# Side-chain mutations in a minibinder against ribonuclease VapC

The target is ribonuclease VapC from Intrasporangiaceae.

Target sequence: MIVLDASALVDVLVDAPTRLSIEEHLRSADEVLAPELLLIEAASALWRLQRGDLLTEADASEGVSALQRFPVTLVSHDLLLDHAWQLRHSHRITDAFYVALAAHLRVPLLTTDYRLARGVAGVSVISIA

Starting binder: HLTKPEQAEEFIELMRAYARERGASEEDIERAVEEALEVFAETGNVERAKMELFDGVLDILFQ

The predicted pose of the binder on its target:
């Protein structure tokens, strides 16, 4: 099993140079999981890329369509909130949900975000550059 | 309430429709489905097969 961060998912959805490396990890995992907020963060990132002229409107809309079809098991936030709250001094609260899930399941966290790669005690982080 | 085989069939039909709407050829769609079914035959794992199909469809659309 693997926990997927929104940064890595967005790279898949927009065909970033990192896509194939991320997909290798996703295909080798028996299941891909994330907190429910994955959808919000991925959509927010696609909108930011469109506003910044890094994606066309069509490509951003296609990214959202692919996001809706992405085979991921979404974990309810109420199962993660207590642990995520305990992590608030070490992580942004949104990141803490991904860290809490990965720690609970004892599985790697897949990300392209250097912020997550540096500071996660007790969680294996797969950082794609 | 769907069983795992029914969930897999539902996902296959979802991805066929998605790829077709985006202009993929029926030949390319069928090849992606066949590759995903091979992963299921080799592993017995529905979630790995779904991921293989998703990635295969994205490969078609990003051509």
């Amino acid at each position: 099993m693997i926990v997927l961060d929104a940064s890595a998912l967005v790279d898949v959805l927009v065909d970033a140079p990192t896509r194939l490396s991320i997909e290798e990890h996703l295909r080798s995992a028996d299941e891909v999981l994330a907190p429910e907020l994955l959808l919000i963060e991925a959509a927010s990132a696609l909108w930011r890329l469109q506003r910044g002229d890094l994606l066309t409107e069509a490509d951003a809309s296609e990214g959202v369509s692919a996001l809706q079809r992405f085979p991921v098991t979404l974990v309810s936030h109420d199962l993660l909130l207590d642990h995520a709250w305990q992590l608030r001094h070490s992580h942004r609260i949104t990141d803490a949900f991904y860290v809490a899930l990965a720690a609970h399941l004892r599985v790697p966290l897949l990300t392209t975000d250097y912020r997550l790669a540096r500071g996660v005690a007790g969680v294996s982080v797969i950082s794609i550059a | 309430h769907l069983t795992k085989p029914e969930q897999a069939e539902e996902f296959i039909e979802l991805m066929r429709a998605y790829a077709r709407e985006r202009g993929a050829s029926e030949e390319d769609i069928e090849r992606a489905v066949e590759e995903a079914l091979e992963v299921f035959a080799e592993t017995g794992n529905v979630e790995r097969a779904k991921m293989e199909l998703f990635d295969g469809v994205l490969d078609i659309l990003f051509q």

All structures here are computed, and every statement about binding rests on a predicted score for the interface, with nothing measured.

## The third helix and the loop before it

The first variant carries Ile60→Leu, at a position in the binder's third helix with no stable contact to the target. It ranks far worse than the starting design, which remains the incumbent. Leu60 is likewise out of contact, and the binder's Arg48 loses its hydrogen bond to the backbone of target Arg27. These contacts do little to explain so large a drop.

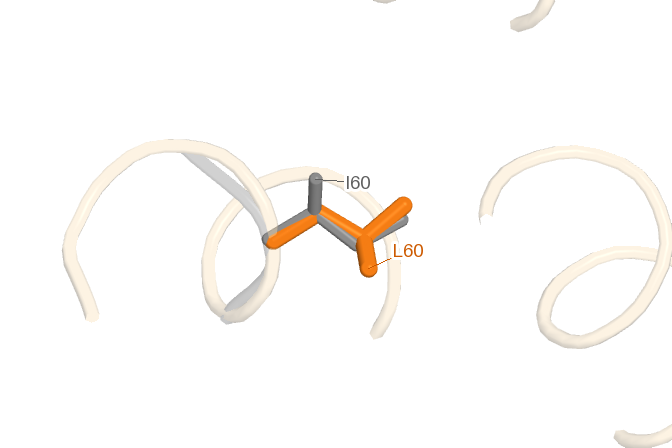
Ile60→Leu, with the old binder laid onto the new pose, the old side chain gray and the new one orange; target residues, blue in these close-ups, are too distant to appear. Only one of the repeated predictions is pictured each time, with dashes for its possible hydrogen bonds; the text counts only contacts that most of the models share.

Asn45→Tyr alters a binder loop residue that hydrogen-bonds to the backbone of target Asp30. The modelled interaction gets much weaker, and the complex cannot be placed reliably. A bulky ring probably cannot reproduce the short reach of the asparagine amide.

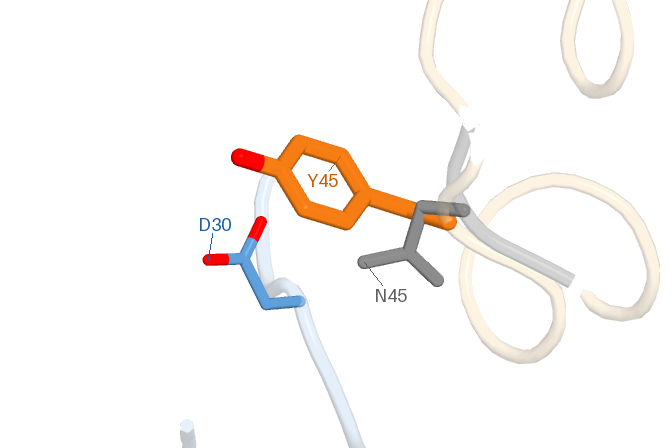
Asn45→Tyr laid onto the earlier design's pose, beside target Asp30.

## The binder's aromatic side chains

Tyr18, in the first helix, rests against target Ser65 and Arg69. With Tyr18→Gln, the design is predicted to bind far worse. No dependable pose emerges, possibly because glutamine lacks a broad, flat surface to lay against the arginine.

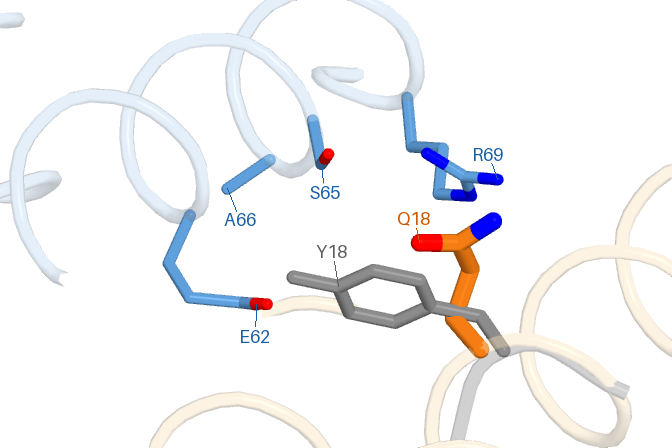
Tyr18→Gln laid onto the earlier design's pose, with target Glu62, Ser65, Ala66 and Arg69.

Tyr18→Lys offers a positive charge to the same Ser65 and Arg69 surface. This variant is far inferior by the score, and its placement is also uncertain. Repulsion from Arg69 may contribute, but the missing ring is what both substitutions share.

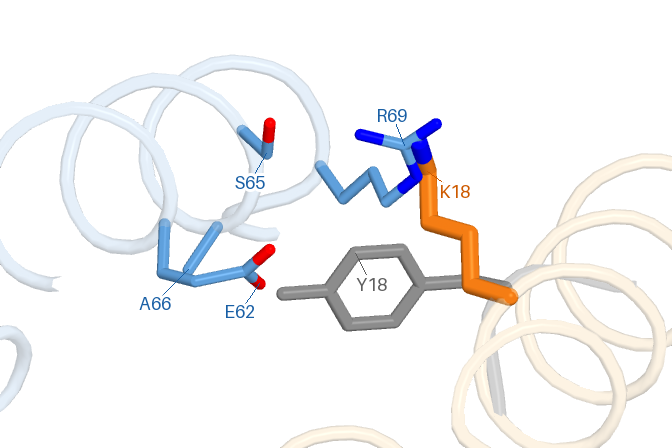
Tyr18→Lys laid onto the earlier design's pose, near target Glu62, Ser65, Ala66 and Arg69.

Phe54→Ile changes a third-helix residue that lies against target Ala66, Arg69, Phe70 and Pro71. A much weaker binder is expected, and the model settles on no trustworthy arrangement. Isoleucine is hydrophobic, but may be too short to span this patch.

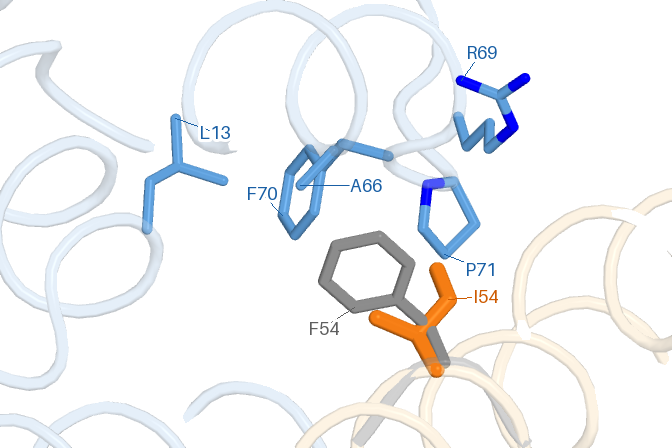
Phe54→Ile laid onto the earlier design's pose, with target Leu13, Ala66, Arg69, Phe70 and Pro71.

Near the binder's C-terminus, Phe62→Tyr adds a hydroxyl to a ring that touches target Asp15 and Arg19. The variant ranks far worse and has no reliable pose. The hydroxyl might be hard to accommodate, though there are no new contacts from which to judge.

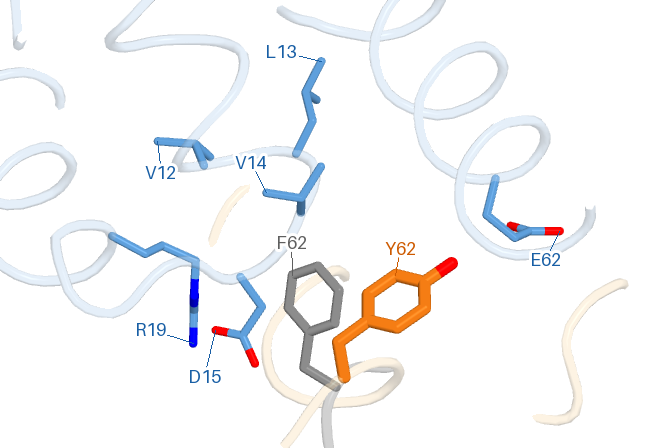
Phe62→Tyr laid onto the earlier design's pose, with target Val12, Leu13, Val14, Asp15, Arg19 and Glu62.

Phe54→Leu presents a differently branched side chain to target Ala66, Arg69, Phe70 and Pro71. Predicted binding is far worse, again without a credible pose, so the starting design is still the incumbent. Taken with the isoleucine result, this suggests that the ring's size and shape matter beyond its hydrophobicity.

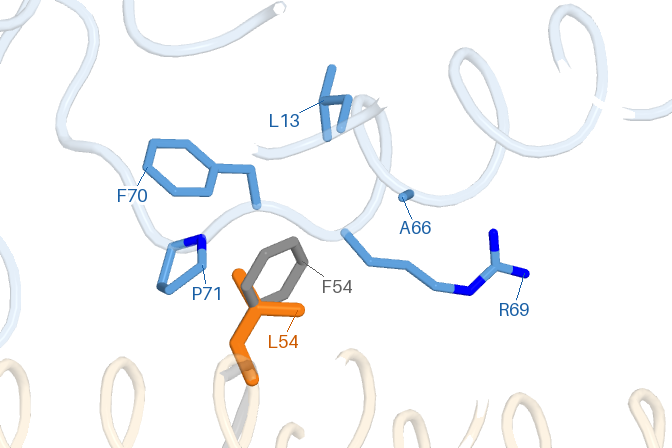
Phe54→Leu laid onto the earlier design's pose, among target Leu13, Ala66, Arg69, Phe70 and Pro71.

## Opposite the target's Arg19, Glu23 and Arg27

Asp59→Glu lengthens a third-helix acid that forms a salt bridge with target Arg19 but also sits near the negative charge of target Glu23. The variant ranks better and becomes the incumbent. Glu59 keeps the bridge without the close approach to Glu23, and the binder's Arg48 gains a hydrogen bond to the backbone of target Ser28. The extra methylene plausibly lets the carboxylate reach its partner with less repulsion.

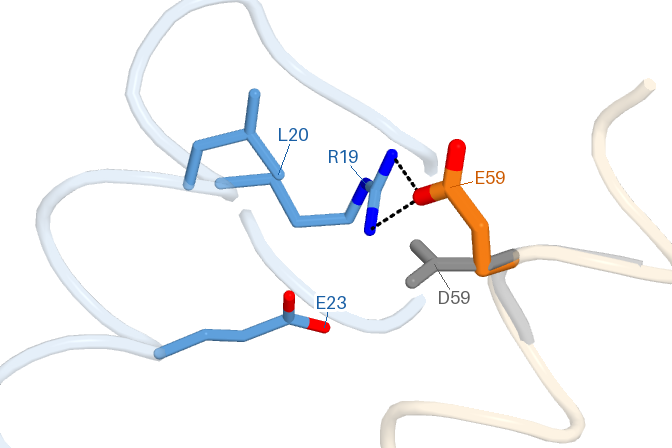
Asp59→Glu with target Arg19, Leu20 and Glu23.

One turn earlier, the binder's Asp55 touches target Glu23 and Arg27, pairing with the arginine while sharing the glutamate's charge. Asp55→Glu, made on the Glu59 design, leaves the ranking essentially unchanged and is not kept. Glu55 retains the salt bridge and remains beside Glu23, but no longer packs against Arg27, which also loses its contacts with the binder's Met51 and Glu52. Added length apparently leaves the charge conflict unresolved.

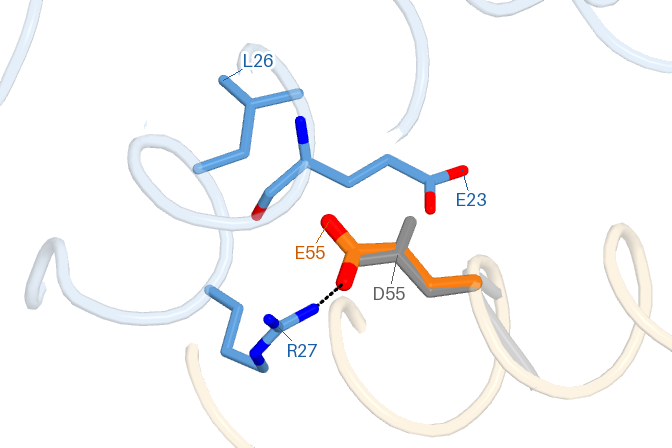
Asp55→Glu with target Glu23, Leu26 and Arg27.

Asp55→Phe replaces that same acid, between target Glu23 and Arg27, with an uncharged ring. The modelled interaction gets stronger, and Phe55 joins Glu59 in the incumbent. The ring lies along Glu23 and Arg27 and extends to target Val12 and Leu26, while the binder's Tyr18 gains a hydrogen bond to target Glu62. Covering nonpolar surface and removing the repulsion seem to outweigh the lost salt bridge.

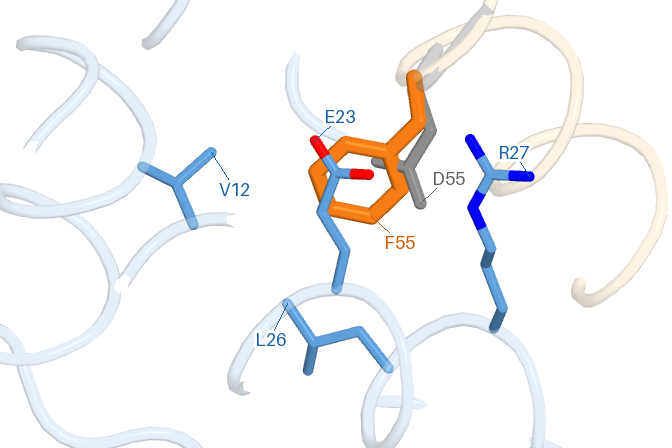
Asp55→Phe with target Val12, Glu23, Leu26 and Arg27.

## The central patch and its surroundings

Ser25→Lys falls in the loop after the binder's first helix, where the serine has no lasting contact with the target. The variant ranks about level with the incumbent and is set aside. Lys25 finds no partner either, so its charge presumably matters little.

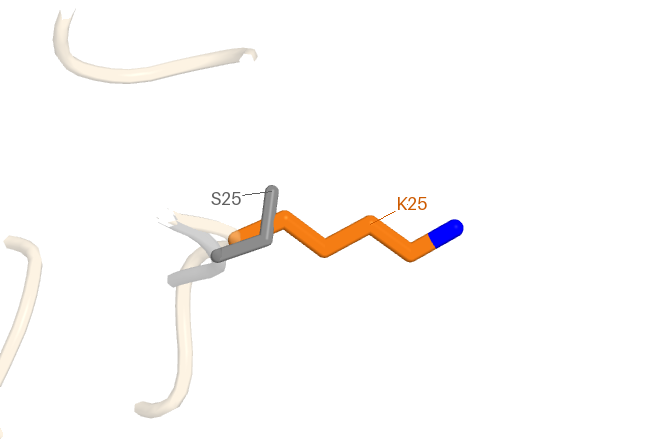
Ser25→Lys, with no target residue near enough to be drawn.

Phe54→Leu is now made alongside Phe55 and Glu59, again replacing the ring that meets target Ala66, Arg69, Phe70 and Pro71. It is predicted to bind worse, and Phe54 stays. Leu54 holds Phe70 and Pro71 but misses Ala66 and Arg69, supporting the inference that a smaller side chain cannot cover the patch. Its neighbours adjust too: Phe55 trades target Val12 for Phe70, Glu52 settles against target Arg27, and Glu47 and Met51 lose touch with target Glu31 and Leu26, respectively.

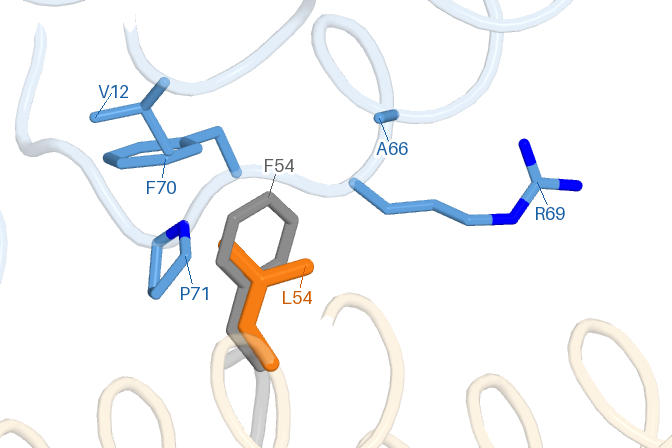
Phe54→Leu with target Val12, Ala66, Arg69, Phe70 and Pro71.

Ile60→Leu is also repeated on this incumbent, where the isoleucine still makes no regular target contact. This time the score barely moves, and the mutation is not retained. Leu60 remains clear of the target. Its earlier penalty thus appears to depend on the surrounding design, for reasons the contacts do not reveal.

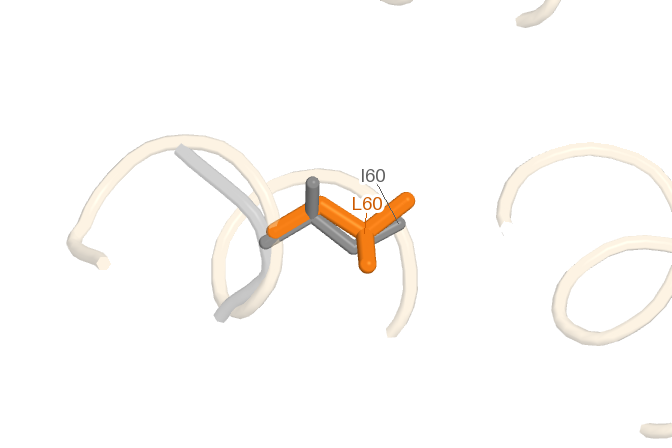
Ile60→Leu, with no target residue within drawing distance.

Glu35→Lys reverses a charge in the binder's second helix, at a position that does not engage the target. Predicted binding is much the same, and the incumbent stands. Lys35 is equally uninvolved, probably too remote for its charge to count.

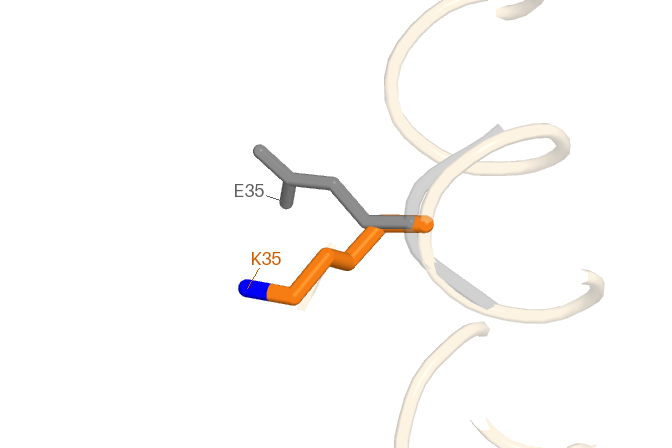
Glu35→Lys, with no target residue close enough to show.

In the same helix, Asp28→Glu extends another acid that lacks a steady partner on the target. The variant is neither clearly superior nor inferior by the score, and is dropped. The longer side chain makes no contact either, which likely accounts for the tie.

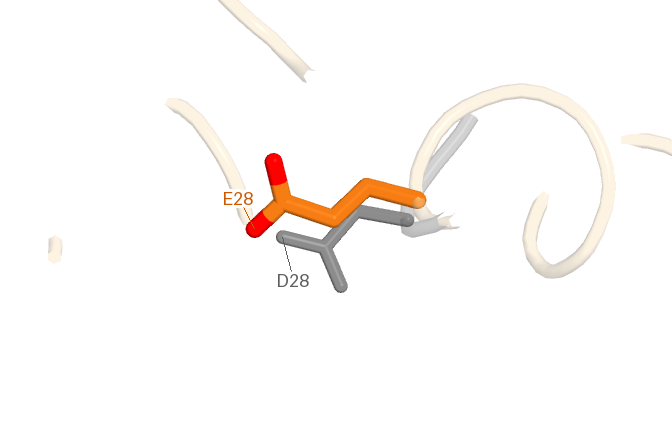
Asp28→Glu, with no target residue drawn nearby.

## The binder's C-terminal end

Phe62→Pro removes the aromatic ring resting on target Asp15 and Arg19. A binder of similar strength is expected, and the incumbent is kept. Pro62 makes no persistent contact, but the binder's Glu59 gains a salt bridge with target Arg27. In the first helix, Tyr18 and Arg22 lose their hydrogen bonds to target Glu62 and Ser65, respectively, and Arg22 is no longer near the like-charged target Arg69. These changes may offset one another, and proline is often tolerated where a helix ends.

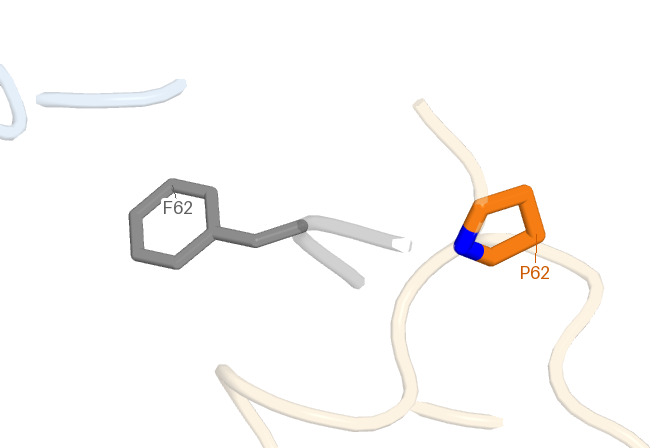
Phe62→Pro, with the old binder laid onto the new pose and no target residue close enough to be drawn.

Phe62→His sets a smaller, polar ring against the same Asp15 and Arg19. It ranks about the same and is not adopted. His62 touches only Asp15. The phenyl ring therefore seems dispensable in this design; tyrosine's large penalty arose on the starting design and may reflect that background or the added bulk.

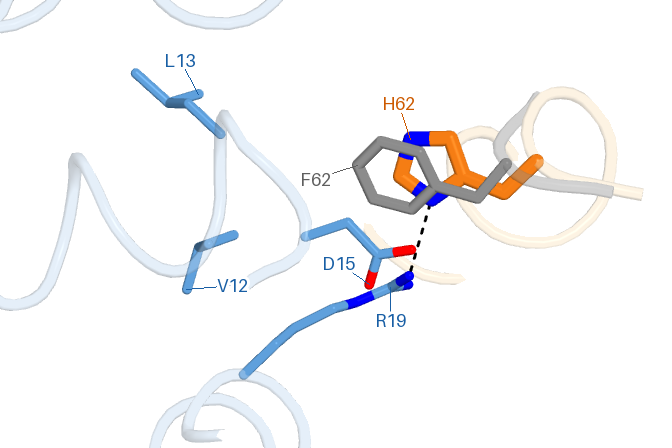
Phe62→His with target Val12, Leu13, Asp15 and Arg19.

## What the target asks of a binder

The best design overall carries Asp55→Phe + Asp59→Glu. It ranks far better than the start, and its interface is predicted with confidence.

Final binder: HLTKPEQAEEFIELMRAYARERGASEEDIERAVEEALEVFAETGNVERAKMELFFGVLEILFQ

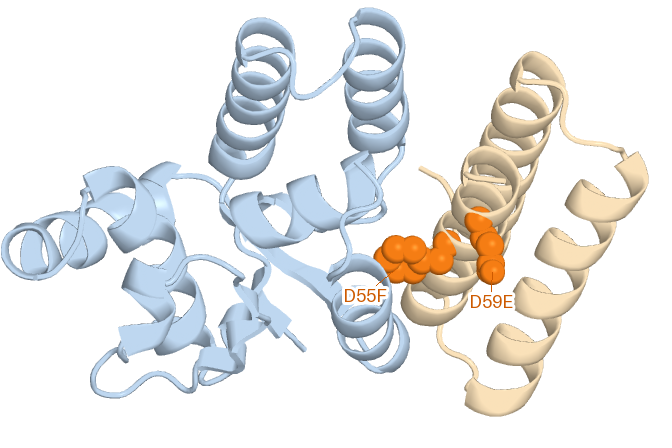
The final complex, with the target pale blue, the binder pale orange and the side chains that differ from the start as orange spheres.

The predictions favor a nonpolar centre on the binder's third helix. Phe54 covers target Ala66, Arg69, Phe70 and Pro71, and Phe55 reaches Val12 and Leu26 between the target's Glu23 and Arg27. Met51, never mutated, adds contacts with target Leu26, Val32, Phe70 and Pro71. On the first helix, Tyr18 is preferred against target Ser65 and Arg69, with its hydroxyl bonding to Glu62.

At the rim, the models favor keeping the small amide of Asn45 by the backbone of target Asp30. Glutamate is preferred to aspartate at binder position 59, although its bridge to target Arg19 does not persist in the final model. The binder's Arg22, Arg48 and Glu52 pair with target Glu62, Asp30 and Arg27, respectively, but their importance is untested.

The predictions argue against aliphatic replacements for Phe54, glutamine or lysine in place of Tyr18, a bulky ring at position 45, and acids crowded against target Glu23. The mutations tried at binder positions 25, 28 and 35 make little difference. Positions 60 and 62 tolerate those tried on the final design, but Leu60 and Tyr62 are heavily penalized on the starting one, so tolerance should not be assumed to transfer between designs.